Scientist: What surface does this minibinder cover on LptA, the periplasmic lipopolysaccharide transport protein from Paracoccaceae?

The target sequence is MRPRFFRFLLAVSLIAPIAAAAQTTGVQLGGFTNPNPDAPVEITSKRLDLSRAAGTALFTGDVVAIQGEMRLNAQWVLVEYVMLPDGTVGQDIDTITARDKVLLVTPTEAAEGDEAIYHPLTNDVVMTGNVLLTQGTNTVAGDKMTVDLETGMGQVEGRVRTILQPGSEKKKTP

The starting binder is SKKYRLPLSDVLGVDVDDDVFVDVEVEDDDDGPRIVSMVVSSPRGLFEVIALSYQIAVKVEELQ

The predicted pose of the binder on its target:
């Protein structure tokens, strides 16, 4: 009797399956590259709170930021500055965070989610929580979206669902 | 409500185009004045202007 019959048959192939389930969908989001930088920017909210100790400005209540046809809506927007080692507020922005019914709209795309974070150093936006991206007739849903604002290259990942409507115009008012 | 017009150079603390202004609207509240609107007419992006809100608020507070 041969004890190794343990052919090591490792059906290792069982392990590779669902690598496809680590879903990431690339998209081109040209509208987010700021198509009208000359338009004035208007920001409104119910309240803006300043903290010099934290280096923050916090917008709350029906926050709307508009430049031309580009719009951000949220209930909560926090601007955080980099704090210097001596405890004073630096000149550099660390992050801008939007929360609660976040909506970013351009002429060509609409993206919504629970939270979005803008990183000025890398010039990108990361949106998380029930993400829904609409671009023409295409709808992409997922857990997270990342957009590079210099190139317009983005991706959606995490339980990704894509709805494509071949041969028909899917036009909805935003 | 009160309206302020701030030179962008004053907001940034550096020399910029002298024709650029920030318009700010402040409402009186039981807890004191609060900023409800700001408009920047400079060729700057949406997120860049959102970031300026800290510096704008500091300047408005100095005028109170």
């Amino acid at each position: 009797m041969r004890p190794r019959f343990f052919r090591f048959l490792l059906a290792v192939s069982l392990i590779a399956p669902i690598a496809a389930a680590a879903q990431t969908t690339g998209v081109q989001l040209g509208g987010f590259t700021n198509p009208n930088p000359d338009a004035p920017v208007e920001i409104t909210s119910k309240r803006l709170d300043l903290s010099r100790a934290a280096g923050t400005a916090l917008f709350t209540g029906d926050v709307v930021a508009i430049q031309g046809e580009m719009r951000l809506n949220a209930q909560w927007v926090l601007v955080e500055y980099v704090m210097l080692p001596d405890g004073t507020v630096g000149q550099d922005i660390d992050t801008i965070t939007a929360r609660d019914k976040v909506l970013l709209v351009t002429p060509t795309e609409a993206a919504e989610g629970d939270e979005a974070i803008y990183h000025p150093l890398t010039n990108d936006v990361v949106m998380t929580g029930n993400v829904l991206l609409t671009q023409g007739t295409n709808t992409v849903a997922g857990d997270k979206m990342t957009v590079d604002l210099e190139t317009g290259m983005g991706q959606v990942e995490g339980r990704v669902r894509t709805i494509l409507q071949p041969g028909s115009e899917k036009k909805k008012t935003p | 409500s009160k309206k302020y017009r701030l030179p962008l150079s004053d907001v940034l603390g550096v020399d910029v185009d002298d024709d650029v202004f920030v318009d700010v609207e402040v409402e009186d509240d039981d807890d004191g004045p609060r900023i409800v609107s700001m408009v920047v007419s400079s060729p700057r992006g949406l997120f860049e202007v959102i970031a300026l809100s800290y510096q704008i608020a500091v300047k408005v507070e100095e005028l109170q």

Colleague: It covers a strand edge and the largely hydrophobic face beside it. The binder's third strand pairs with target V41, I43 and S45, while its second helix lies across target L50, F59, Y81 and their neighbours. Every structure and outcome here is a computed prediction, with no laboratory measurement behind it.

Scientist: Each candidate mutates the running best binder and is compared with it. What does F47E do in that helix?

Colleague: Predicted binding is greatly reduced. F47 rests against target Y118, V125 and L149, and with glutamate the binder has no reliable placement. Burying a charge in this hydrophobic patch is probably costly.

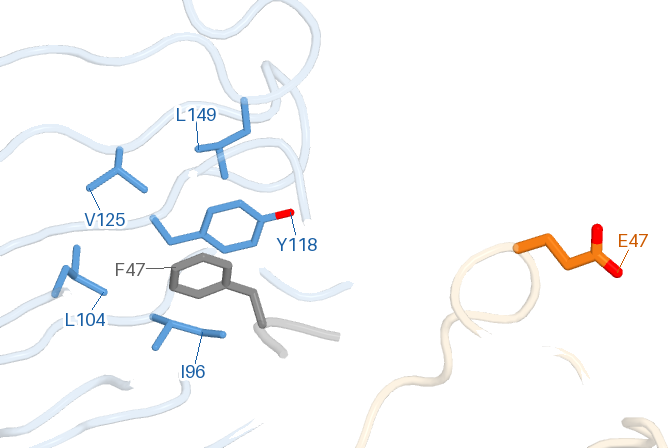
F47E laid onto the earlier pose near target Y118, V125 and L149, with the old side chain gray, the new one orange and target residues blue. Each close-up shows one of several predicted models, with close polar atoms joined by dashes; only those that persist from model to model count as bonds in the text.

Scientist: And V39P, in the pairing strand?

Colleague: It is expected to be a much weaker binder. V39 leans on target E42, whereas the proline variant finds no convincing pose. Proline lacks an amide hydrogen and likely distorts the strand.

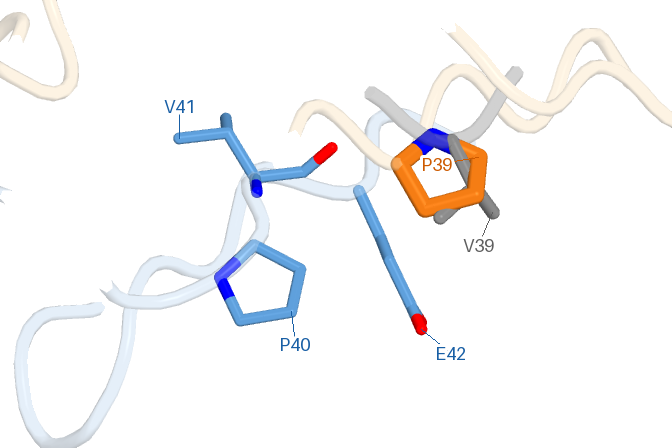
V39P beside target P40, V41 and E42.

Scientist: What about L46I with L52R, both in the helix?

Colleague: Predicted affinity is far lower. L46 nestles against target A65, I66, Q67 and M70, while L52 only grazes Y81. After the mutations, the docking is uncertain. Either branching close to the backbone or the new charge could be responsible.

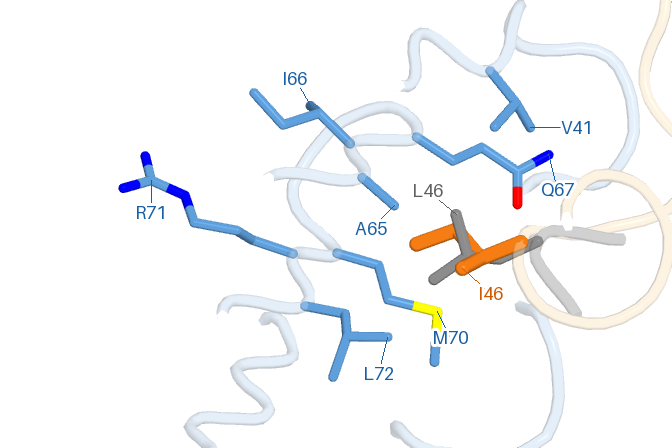
L46I near target A65, I66, Q67 and M70.

Scientist: How does V39F fare with the loop mutation R44V?

Colleague: Predicted binding is essentially unchanged, so the starting design remains the running best. F39 reaches target P40 as well as E42, but V44 loses the backbone hydrogen bond to Q67. Elsewhere, binder S53 and Y54 gain hydrogen bonds to target Y81 while some packing disappears. Gains and losses may cancel.

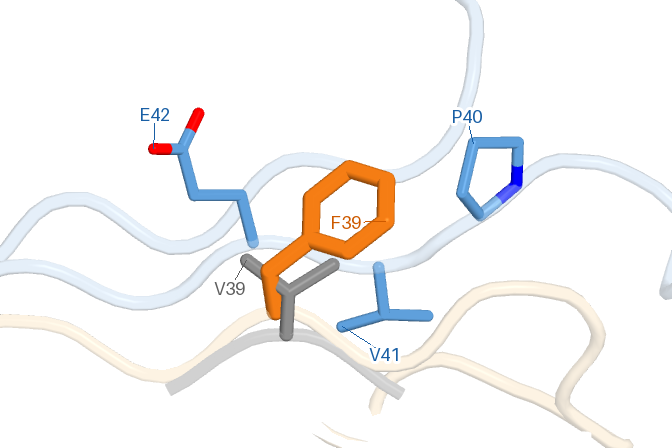
V39F alongside target P40, V41 and E42.

Scientist: And I35L with F47Y?

Colleague: This pair is predicted to impair binding severely. In the strand, L35 keeps isoleucine's contact with target L48. Y47 holds Y118 and L149 but trades V125 for M70. Its hydroxyl may suit the hydrophobic patch poorly, though neither mutation is isolated.

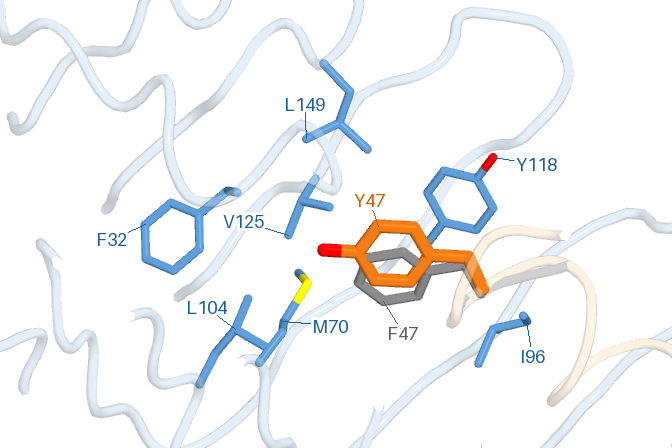
F47Y among target M70, Y118, V125 and L149.

Scientist: Suppose I35L comes with V58I, further along the helix?

Colleague: Predicted binding is weaker. Position 35 still meets target L48, and position 58 still meets L50 and R52, so the contacts offer no explanation. I35L appears in both pairs, which makes it a suspect without proving anything.

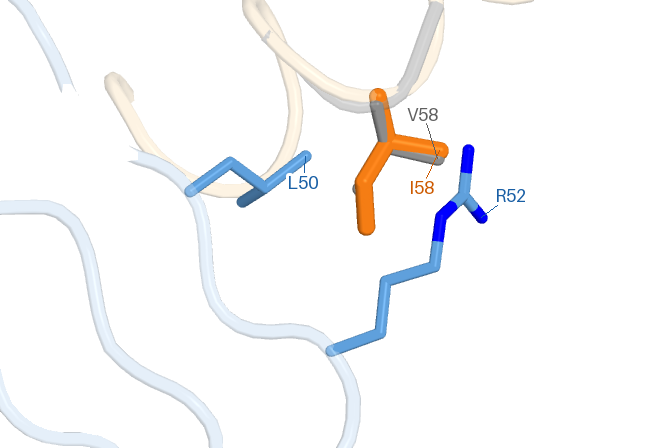
V58I next to target L50 and R52.

Scientist: What happens with S41N, in the pairing strand?

Colleague: Predicted binding is improved, and this candidate becomes the running best. Serine only brushes target P40, whereas asparagine settles against it. The longer side chain plausibly fills a gap.

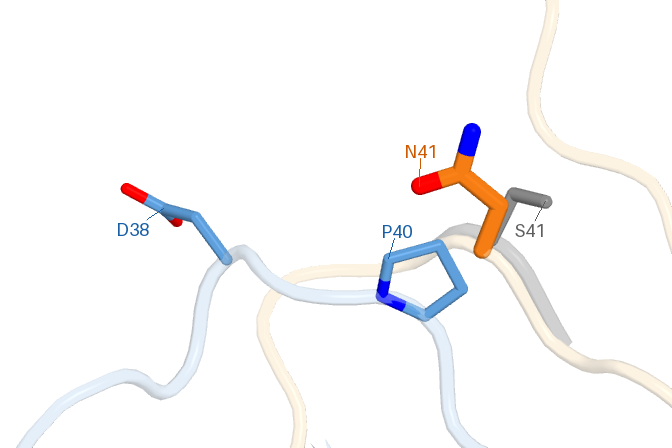
S41N near target D38 and P40.

Scientist: And M38V, in the same strand?

Colleague: Predicted affinity is lower. Valine keeps methionine's backbone hydrogen bond with target I43 but loses the side-chain packing there. Binder I35 gains a backbone bond with target L48, apparently without compensating. Valine may be too short.

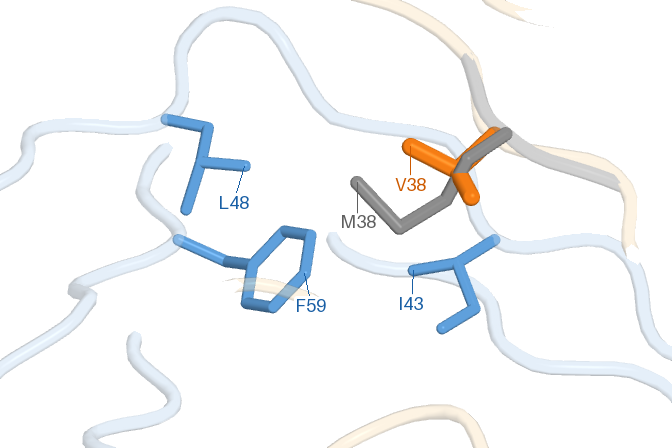
M38V facing target I43, L48 and F59.

Scientist: What about M38I together with Q55A in the helix?

Colleague: This candidate is expected to be a stronger binder, and both mutations join S41N in the running best. I38 keeps the backbone bond with target I43 and shifts its packing from I43 to F59. A55 gives up glutamine's hydrogen bond to target Y81, but binder S53 and Y54 now bond to that tyrosine. F47 also reaches target I96, while I50 and Y54 shed some packing. The helix may seat better, but neither mutation can take the credit alone.

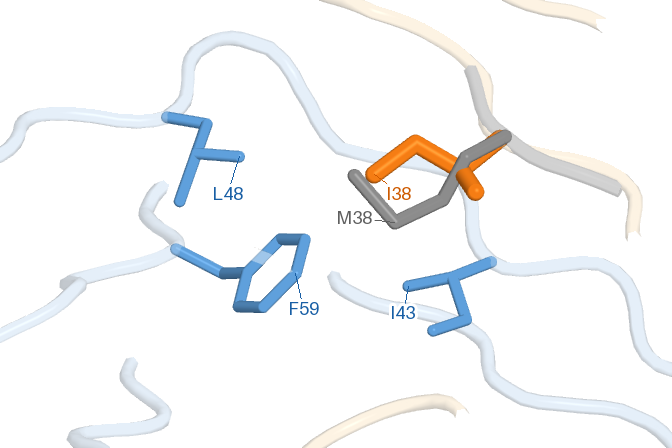
M38I facing target I43, L48 and F59.

Scientist: How does the helix take Y54W?

Colleague: Predicted binding is reduced. Tryptophan retains tyrosine's contacts with target L50, Y81 and V89 and adds S51, R52 and T56. The extra contacts don't explain the decline, though the larger ring might fit awkwardly.

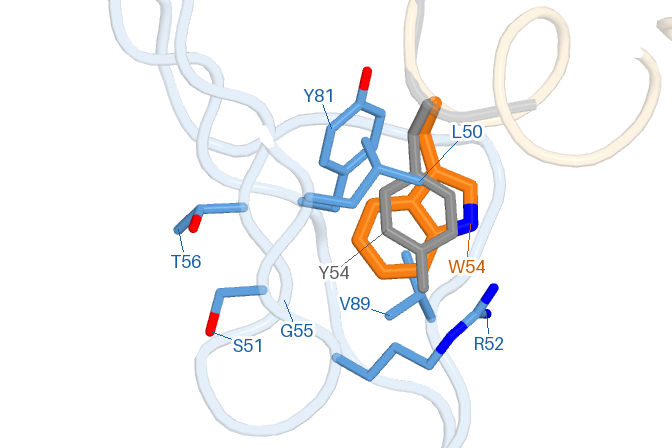
Y54W among target L50, S51, R52, T56, Y81 and V89.

Scientist: And I38L?

Colleague: That is predicted to impair binding. Both residues bond to the backbone of target I43 and touch F59, so the contacts cannot separate them. Isoleucine's shape and greater preference for strands may matter.

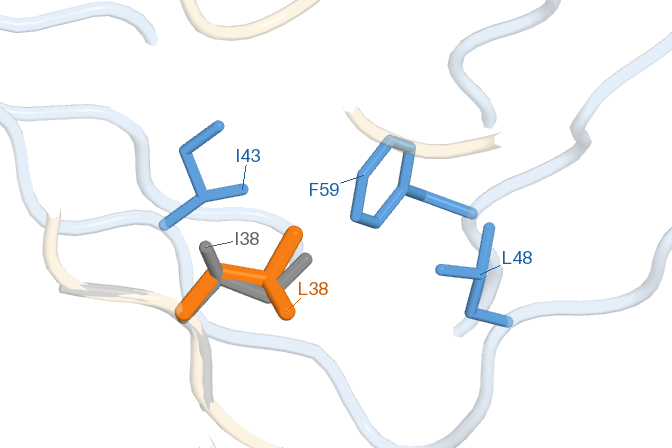
I38L beside target I43, L48 and F59.

Scientist: What does V49F do in the helix?

Colleague: Predicted affinity is much lower. Valine sits against target V41, and phenylalanine leaves the complex without a dependable pose. The ring probably needs more room than is available.

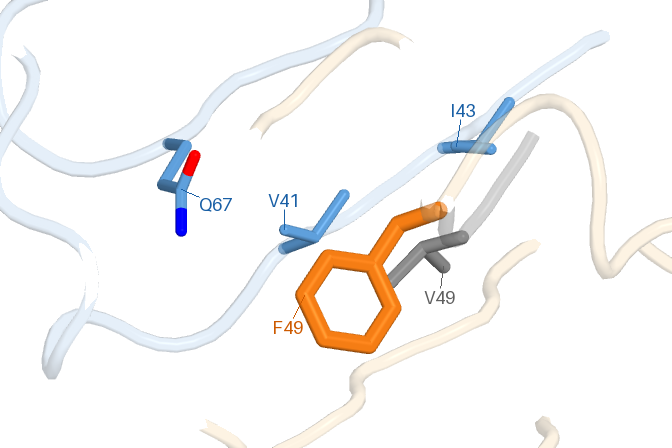
V49F near target V41, I43 and Q67.

Scientist: And G45M, in the loop before that helix?

Colleague: Predicted binding is far weaker. Glycine skims target N34, V41 and Q67, and methionine skims only Q67. Such faint contacts explain little, but the turn may need glycine's small size or backbone freedom.

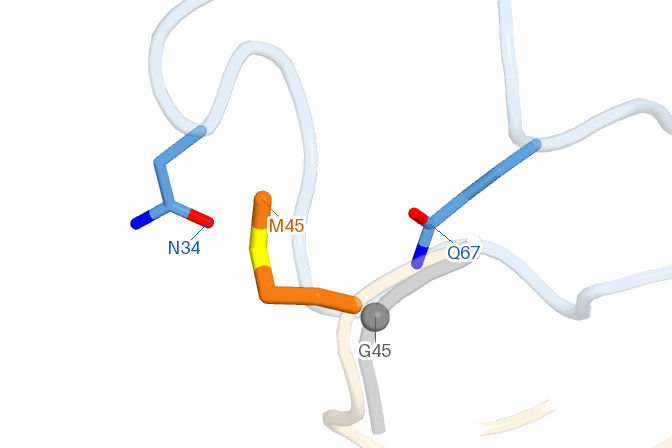
G45M near target N34 and Q67.

Scientist: What about I38E?

Colleague: It is expected to be a far weaker binder. The backbone bond with target I43 survives, but the packing on F59 goes, as does binder S53's hydrogen bond to target Y81. A carboxylate likely sits badly among these hydrophobic side chains.

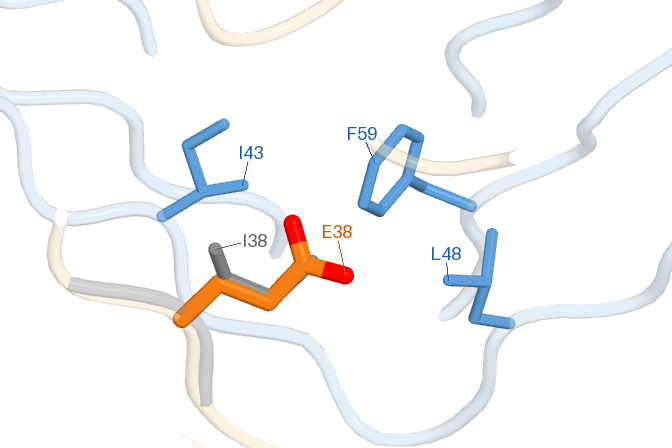
I38E facing target I43, L48 and F59.

Scientist: And F47L with S53Q?

Colleague: Predicted binding is sharply reduced. F47 covers target I96, Y118 and L149, while S53 touches F59 and bonds to Y81. With both replaced, no trustworthy pose emerges. Leucine might underfill its patch, or glutamine might crowd the serine's site.

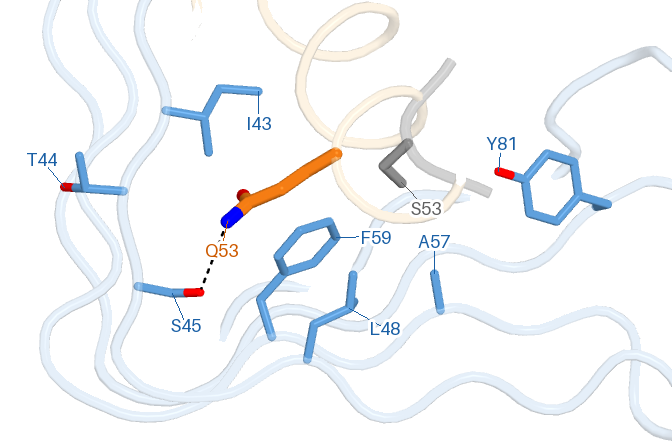
S53Q near target I43, L48, F59 and Y81.

Scientist: How does R44P fare in the loop?

Colleague: Predicted affinity is lower. Arginine's backbone hydrogen bond to target Q67 gives way to glancing contacts with V41 and Q67. The candidate with R44V also loses that bond without a net penalty, so proline's rigidity may contribute.

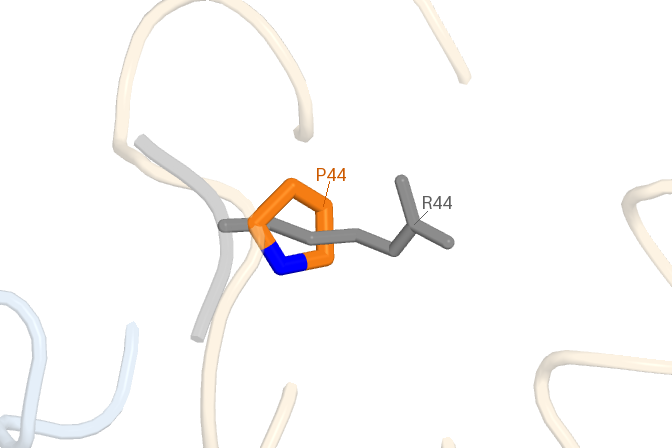
R44P, with no target residue close enough to be drawn.

Scientist: And V20S, in an earlier loop?

Colleague: Predicted binding is stronger, making this the running best. Neither valine nor serine has lasting contact with the target, although binder I50 regains its packing on target A65. Any benefit is presumably indirect, and the contacts don't reveal how it arises.

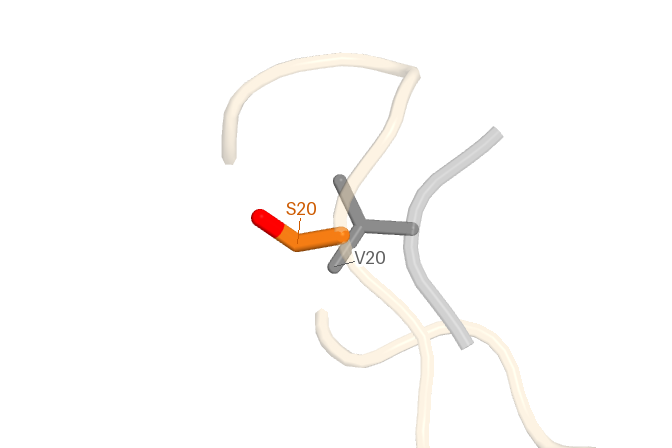
V20S, with no target residue close enough to be drawn.

Scientist: Which design is best overall?

Colleague: The one carrying V20S, M38I, S41N and Q55A. Its predicted binding is much stronger than the starting design's, and its interface is modelled with confidence.

Its sequence is SKKYRLPLSDVLGVDVDDDSFVDVEVEDDDDGPRIVSIVVNSPRGLFEVIALSYAIAVKVEELQ

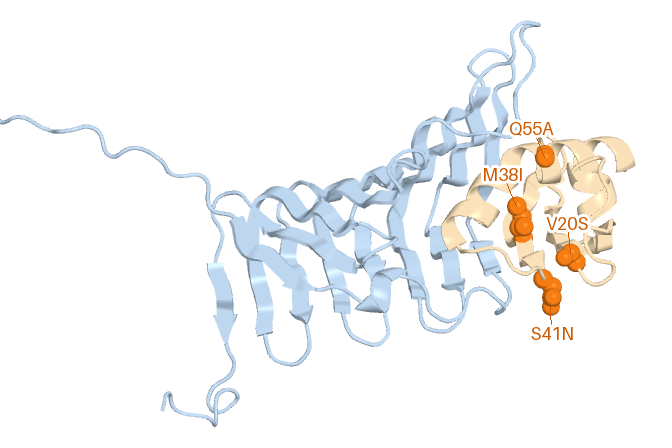
The final complex, with the target pale blue, the binder pale orange and the side chains that differ from the start as orange spheres.

Scientist: So what does this target want from a binder?

Colleague: The predictions favor a regular strand in which binder V36, I38 and V40 pair with target S45, I43 and V41. Position 38 should be hydrophobic, with isoleucine preferred over leucine, and asparagine suits position 41. Glycine at 45 is favored for the turn.

In the helix, they favor a close hydrophobic fit: L46 by target A65 and M70, F47 against Y118, V125 and L149, compact V49 by V41, and I50 against I43 and I96. Binder S53 and Y54 sit by target F59 and L50, respectively, with Y54 also bonding to Y81.

They argue against negative charge at binder positions 38 and 47, proline at 39 or 44, and extra bulk at 45, 49 or 54, even where it adds contacts.